Single-residue edits to a nanobody against a DUF1320 domain-containing protein

The target is a DUF1320 domain-containing protein from a Nitrososphaeria archaeon.

Target sequence: MYGSVEEVKVRLGMDVNDPTHDRTIVSFIEEADALIDAVLEANGIRTPLEDPPGRVRKLSSTIASLLFVAWRSQRRDDVVTYLRSVREELRAFAEDLRSRAGIELTGETD

Starting nanobody, numbered sequentially along the chain: DVQLVESGGGLVQPGGSLRLSCAASESISPYAVMAWYRQGPGEQRELVAVIAPFDFTDYADSVKGRFTISRDNAKNMVYLLMSNLRPEDTAVYYCNRYKGSPWGQGTQVTVSS

Computed backbone of the complex, before any changes:
């Protein structure tokens, strides 16, 4: 799990000691992580990341927070705009990983 | 467990088009991430396209601009529209909830003269 329940609660203005929404928050972190992993795999990165950088952990919690709000309020407009920016950020992260590893995930290695 | 059944595969010439369908046995959460994968002969299964909430999509580089993933949550359907097909697109295509459902039988797509 890249994101954290505590971080989602902080973003939503919830008491971190109140467990009322914990299962729902975990469910949205799981969908956020699925989205992150799918974008990374589409861009040649093996998932899950064993040691996700803080940037990825923050994206997971942010996506999960936005999904939670959209689910509670039945409002969806802000999430679409944010998810477009997330895709571009993850594509750039994937490219950076490929460049630093020196081994492409695309079949240059027999 | 949701059962996912793929259909719409077949034999097609290079440059042709196919539309694959994925039927779910029961309602899938609108917040679920759904994907199409493919596996060619002797190859590992690879992700082809993903659809996430609010019609967010992404694609493997090898299919960008040629394939389109979509879904109809009211009908519990996911689709893959494939255009300008190439012989290297030959594979068994699978629909799945990303890392969440048993694999179905898949649908064979063969691109050959």

All structures and effects on binding described here are computed, and none has been measured.

The first mutant carries isoleucine in place of Phe56, in the nanobody's CDR2, and ranks higher than the starting design. The phenylalanine lies against target Leu35, Val39, Leu83 and Arg87. Isoleucine keeps Leu83 and Arg87, gives up the others and adds Arg84, while nanobody Lys99 loses its salt bridge to target Glu41 and its hydrogen bond to Thr47. A compact, branched side chain may fit this helical surface better than a ring. This mutant becomes the template, the design on which further edits are made.

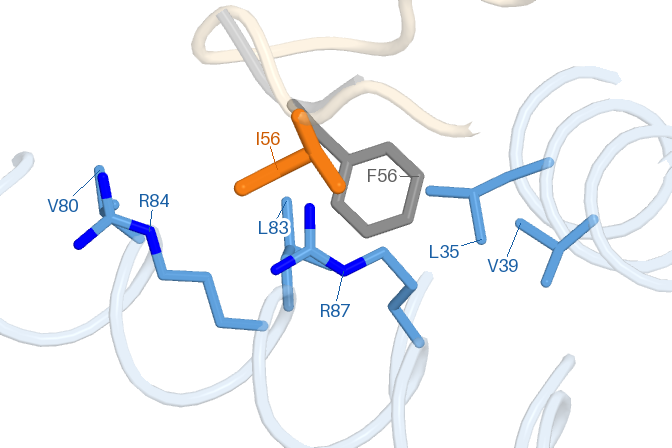
Isoleucine (orange) in place of nanobody Phe56 (gray), with target residues including Leu35, Leu83, Arg84 and Arg87 in blue. Dashes in these pictures mark polar contacts in a single prediction; the text goes by what most predictions agree on, which may be fewer bonds.

Tryptophan in place of Ile56 is predicted to destabilize the complex greatly. The indole reaches target Leu35 and Val39 and donates a hydrogen bond to the Leu83 backbone, but leaves Arg84. Elsewhere, nanobody Tyr31 and Asp58 lose hydrogen bonds to target Trp71 and Asn43, respectively, which suggests that accommodating the large ring disturbs the rest of the interface. The template keeps isoleucine.

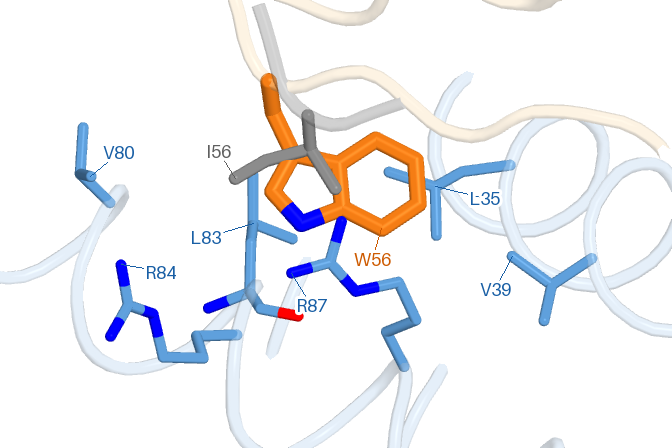
Tryptophan in place of nanobody Ile56, with target Leu35, Val39, Leu83, Arg84 and Arg87.

With arginine in place of Val50 in CDR2, the mutant ranks far lower and is set aside. Valine makes a small nonpolar contact with target Ala38. The mutant cannot be placed reliably on the target, so its contacts are unknown, although a long, charged side chain plausibly lacks room so close to the helix.

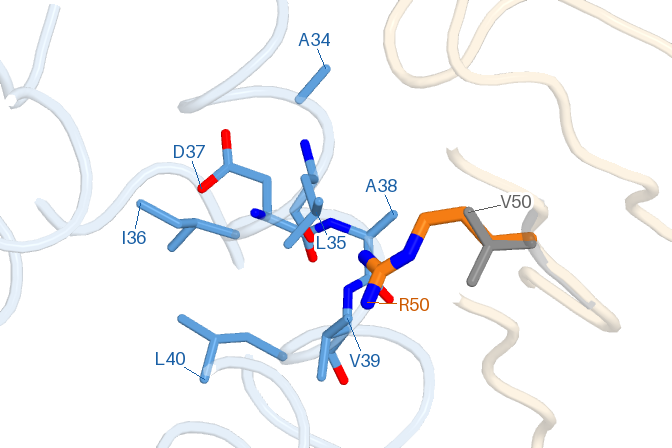
Arginine in place of nanobody Val50, overlaid on the template's pose, with target residues Ala34 to Leu40.

Serine in place of Tyr98 in CDR3 leaves the ranking essentially unchanged. The tyrosine lies along target Ala34, Asp37, Ala38 and Glu41 and forms hydrogen bonds with Glu41 and Thr47, whereas serine retains only Ala34. The contacts do not explain why so much can be lost without cost. Tyr98 stays in the template.

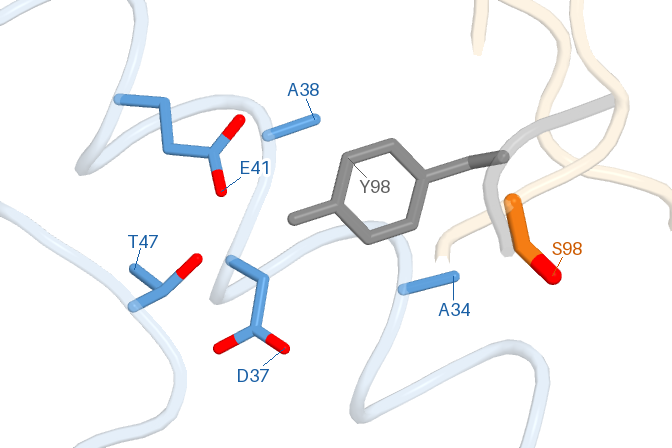
Serine in place of nanobody Tyr98, with target Ala34, Asp37, Ala38, Glu41 and Thr47.

In CDR1, methionine in place of Tyr31 is expected to reduce affinity. The tyrosine sits among target Phe28, Leu67 and Trp71 and forms a hydrogen bond with the Trp71 backbone. Methionine only grazes target Glu31 and Leu67. Hydrophobicity alone seems insufficient at a site that can use both an aromatic ring and a hydroxyl group, and the edit is dropped.

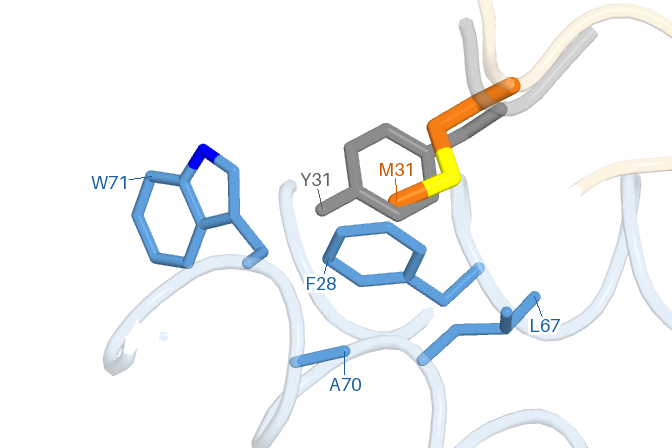
Methionine in place of nanobody Tyr31, with target Phe28, Leu67, Ala70 and Trp71.

Asparagine in place of Ala32, the neighboring CDR1 residue, has no clear effect on predicted affinity and is not adopted. Alanine scarcely reaches target Glu31, while asparagine forms a hydrogen bond with it. The new bond may do little more than repay the cost of taking both polar groups away from water.

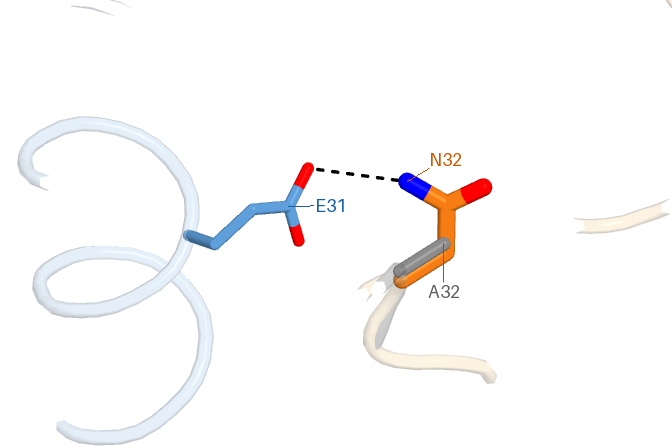
Asparagine in place of nanobody Ala32, with target Glu31.

The mutant with isoleucine in place of Phe54 in CDR2 ranks lower than the template. Phenylalanine occupies a largely hydrophobic patch formed by target Ala70, Arg76, Val79, Val80 and Leu83. Isoleucine holds all of these except Ala70, so the longer, flatter ring probably spans the patch more completely. Phe54 is retained.

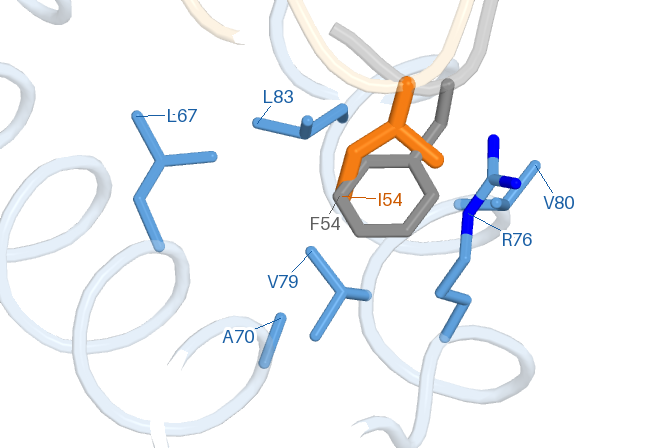
Isoleucine in place of nanobody Phe54, with target Ala70, Arg76, Val79, Val80 and Leu83.

Isoleucine in place of Tyr59, also in CDR2, ranks about level with the template, which stays as it is. Either side chain makes only glancing contact with target Ala42, consistent with a position at the margin of the interface.

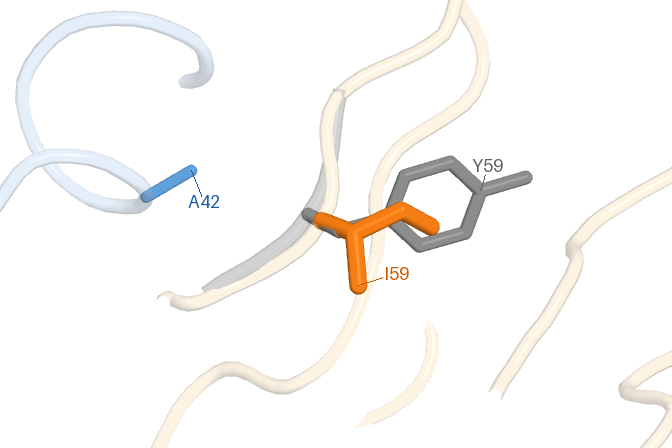
Isoleucine in place of nanobody Tyr59, with target Ala42.

Leucine in place of Ala32 in CDR1 is expected to enhance affinity. The larger side chain rests against target Glu31, which alanine hardly reaches, and nanobody Lys99 gains hydrogen bonds to the backbone and side chain of target Thr47. Since asparagine makes no difference here, the benefit may come from nonpolar contact with the glutamate's methylene groups, from the adjustment at Lys99, or from both. This mutant, carrying Leu32 and Ile56, becomes the template.

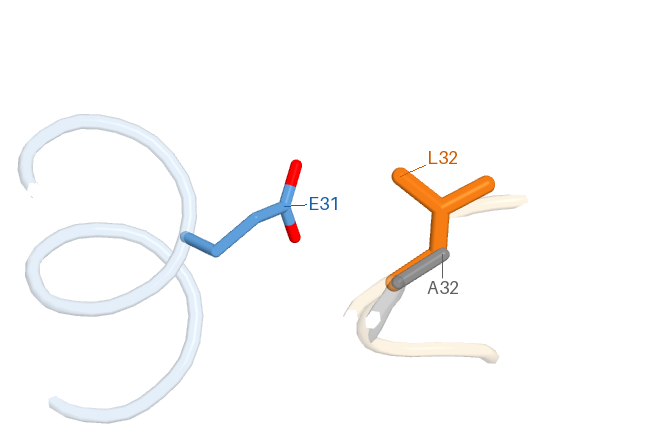
Leucine in place of nanobody Ala32, with target Glu31.

Proline in place of Val33 in CDR1 is predicted to destabilize the complex severely. Valine contacts target Ala34 and Leu35, and its backbone forms a hydrogen bond with Glu31. Proline, which has no amide hydrogen, loses that bond and trades Leu35 for Ala38. Nanobody Tyr31 and Lys99 also lose their hydrogen bonds to the target backbone, so the rigid ring may alter how the loops sit. The edit is discarded.

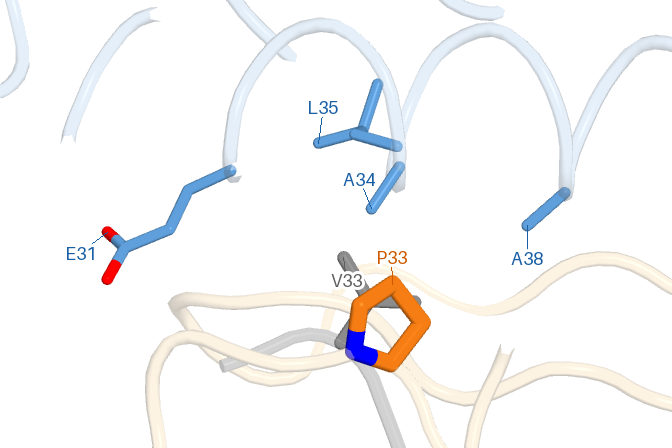
Proline in place of nanobody Val33, with target Glu31, Ala34, Leu35 and Ala38.

With valine in place of Thr57 in CDR2, predicted stability is about the same. Both residues form a hydrogen bond to target Arg87 through the main chain, which probably explains why the threonine hydroxyl is dispensable. The template keeps threonine.

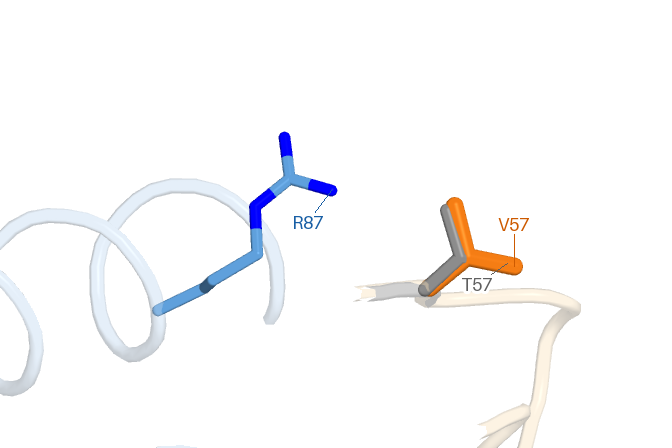
Valine in place of nanobody Thr57, with target Arg87.

Glutamine in place of Ile56 in CDR2 ranks far lower and is not kept. It remains against target Leu83 and forms a hydrogen bond with Arg87, but gives up isoleucine's close packing with Arg84 and Arg87. The hydrogen bonds from nanobody Tyr31 to target Trp71 and from nanobody Asp58 to target Asn43 also disappear. Despite their charge, these arginines appear to offer position 56 mainly a nonpolar surface, made of their aliphatic stems.

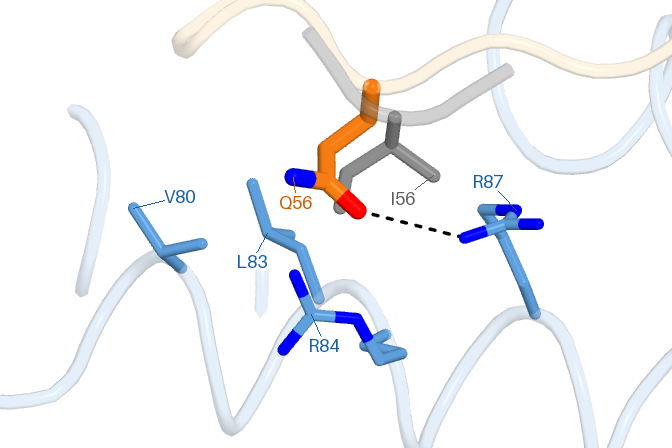
Glutamine in place of nanobody Ile56, with target Val80, Leu83, Arg84 and Arg87.

In CDR3, arginine in place of Tyr98 is expected to reduce affinity. Arginine keeps target Ala34 and Ala38 and forms a salt bridge with Glu41, but loses the hydrogen bonds to Thr47 and the Asp37 backbone. Nanobody Tyr31 also loses its contact with target Leu67 and its bond to Trp71. Because serine is tolerated here in the earlier template, the penalty more likely reflects disruption by the long, charged side chain than the absence of tyrosine. The template is unchanged.

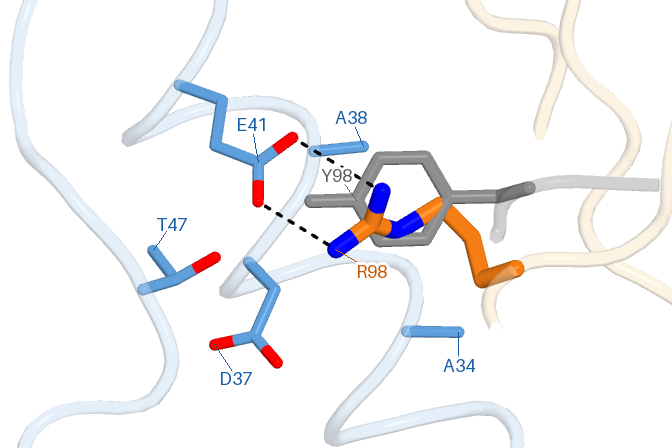
Arginine in place of nanobody Tyr98, with target Ala34, Asp37, Ala38, Glu41 and Thr47.

Phenylalanine in place of Ile56 restores the starting residue, now alongside Leu32, and the mutant ranks far lower. The ring again contacts target Leu35 and Val39 at the expense of Arg84. Nanobody Arg97 gains a salt bridge to target Glu31, but nanobody Tyr31, Phe54 and Asp58 part from target Leu67, Leu83 and Ala42, respectively. As with tryptophan, an aromatic ring here seems to compromise other contacts, and isoleucine stays.

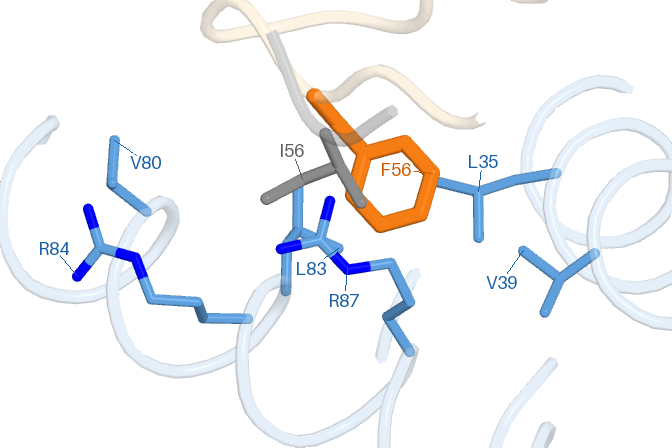
Phenylalanine in place of nanobody Ile56, with target Leu35, Val39, Leu83, Arg84 and Arg87.

Phenylalanine in place of Tyr59 in CDR2 is predicted neither to stabilize nor to destabilize the complex appreciably, and is not carried forward. Removing the hydroxyl leaves the same marginal contact with target Ala42, in keeping with the tolerance of isoleucine here.

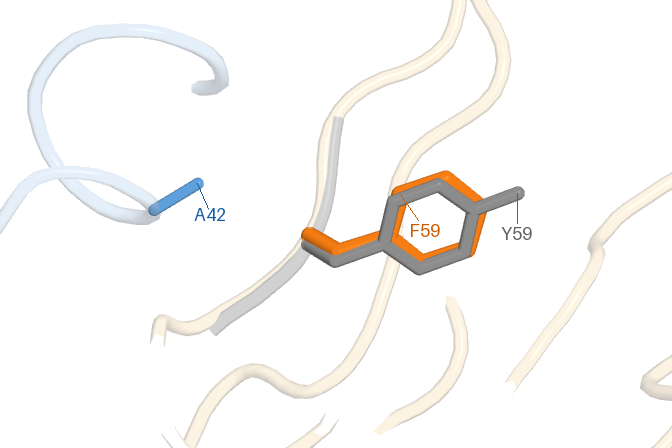
Phenylalanine in place of nanobody Tyr59, with target Ala42.

Histidine in place of Asp58 in CDR2 is expected to reduce affinity sharply. Aspartate touches target Ala42 and forms a hydrogen bond with Asn43 and a salt bridge with Arg91, whereas histidine only brushes Glu41 and Ala42. The nanobody shifts on the target, and its Tyr31 moves from target Phe28 and Trp71 to Val79 and Leu83. The carboxylate therefore appears to help fix the binding orientation, and it is retained.

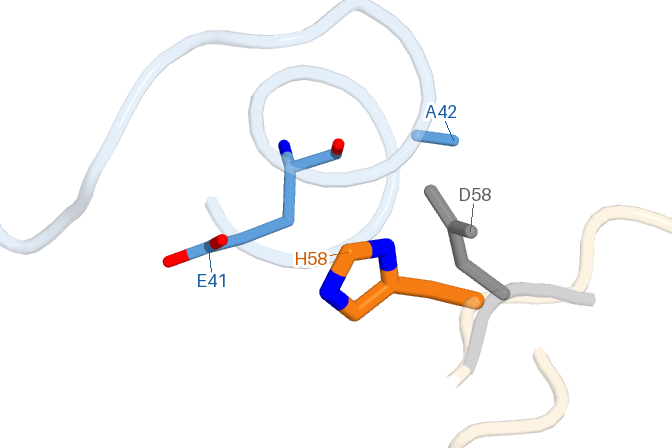
Histidine in place of nanobody Asp58, with the template overlaid on the mutant's pose, beside target Glu41 and Ala42.

The mutant with histidine in place of Val33 in CDR1 ranks far lower. Histidine preserves the backbone hydrogen bond to target Glu31 and adds one from its side chain, but loses Leu35, while nanobody Tyr31 loses target Leu67. Proline also gives up Leu35, which suggests that valine's nonpolar fit against this residue matters and that the backbone bond alone is not enough. Val33 remains.

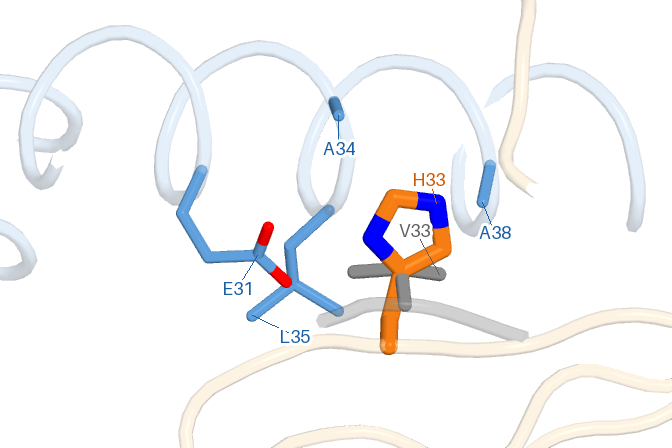
Histidine in place of nanobody Val33, with target Glu31, Ala34, Leu35 and Ala38.

Valine in place of Tyr31 in CDR1 is predicted to destabilize the complex greatly and is rejected. The contacts with target Phe28, Leu67 and Trp71 vanish, leaving only a slight approach to Glu31. Target Arg87 also loses contact with nanobody Ile56 and gains it with nanobody Asp58. Valine is probably too short to reach the aromatic patch.

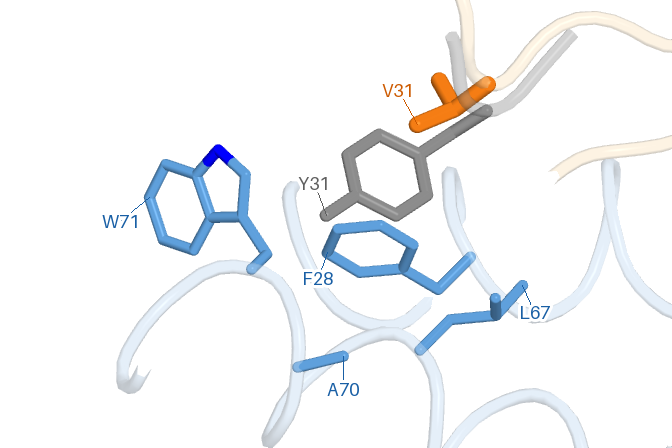
Valine in place of nanobody Tyr31, with target Phe28, Leu67, Ala70 and Trp71.

The best design overall carries leucine in place of Ala32 and isoleucine in place of Phe56. It ranks far higher than the starting nanobody, and its interface is predicted with confidence.

Final nanobody: DVQLVESGGGLVQPGGSLRLSCAASESISPYLVMAWYRQGPGEQRELVAVIAPFDITDYADSVKGRFTISRDNAKNMVYLLMSNLRPEDTAVYYCNRYKGSPWGQGTQVTVSS

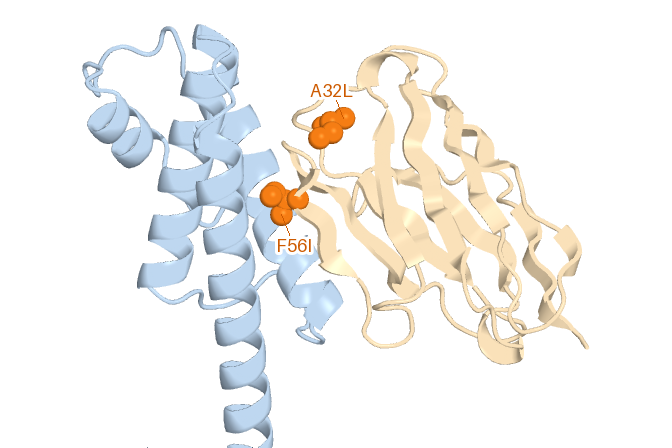
The final complex, with the target in pale blue, the nanobody in pale orange and the side chains that differ from the start as orange spheres.

The predictions favor a nanobody that engages the target's helices through closely fitted CDR1 and CDR2 side chains. In CDR1, they favor tyrosine at position 31 for target Phe28, Leu67 and Trp71, leucine at 32 against target Glu31, and a small nonpolar residue such as valine at 33, which reaches target Leu35 while its backbone bonds to Glu31. In CDR2, they favor valine at 50 against target Ala38, an aromatic ring at 54 for the patch around target Ala70 and Val79, a branched aliphatic residue at 56 against target Leu83, Arg84 and Arg87, and aspartate at 58 for target Asn43 and Arg91.

Nanobody positions 57 and 59 tolerate the edits tried, and position 98 accepts serine despite tyrosine's extensive contacts. The predictions disfavor aromatic or polar residues at 56, proline or histidine at 33, arginine at 50 or 98, histidine at 58, and loss of the ring at 31 or 54. No mutant whose new side chain adds a hydrogen bond or salt bridge ranks higher, and both predicted gains come from aliphatic side chains that appear to suit the space available.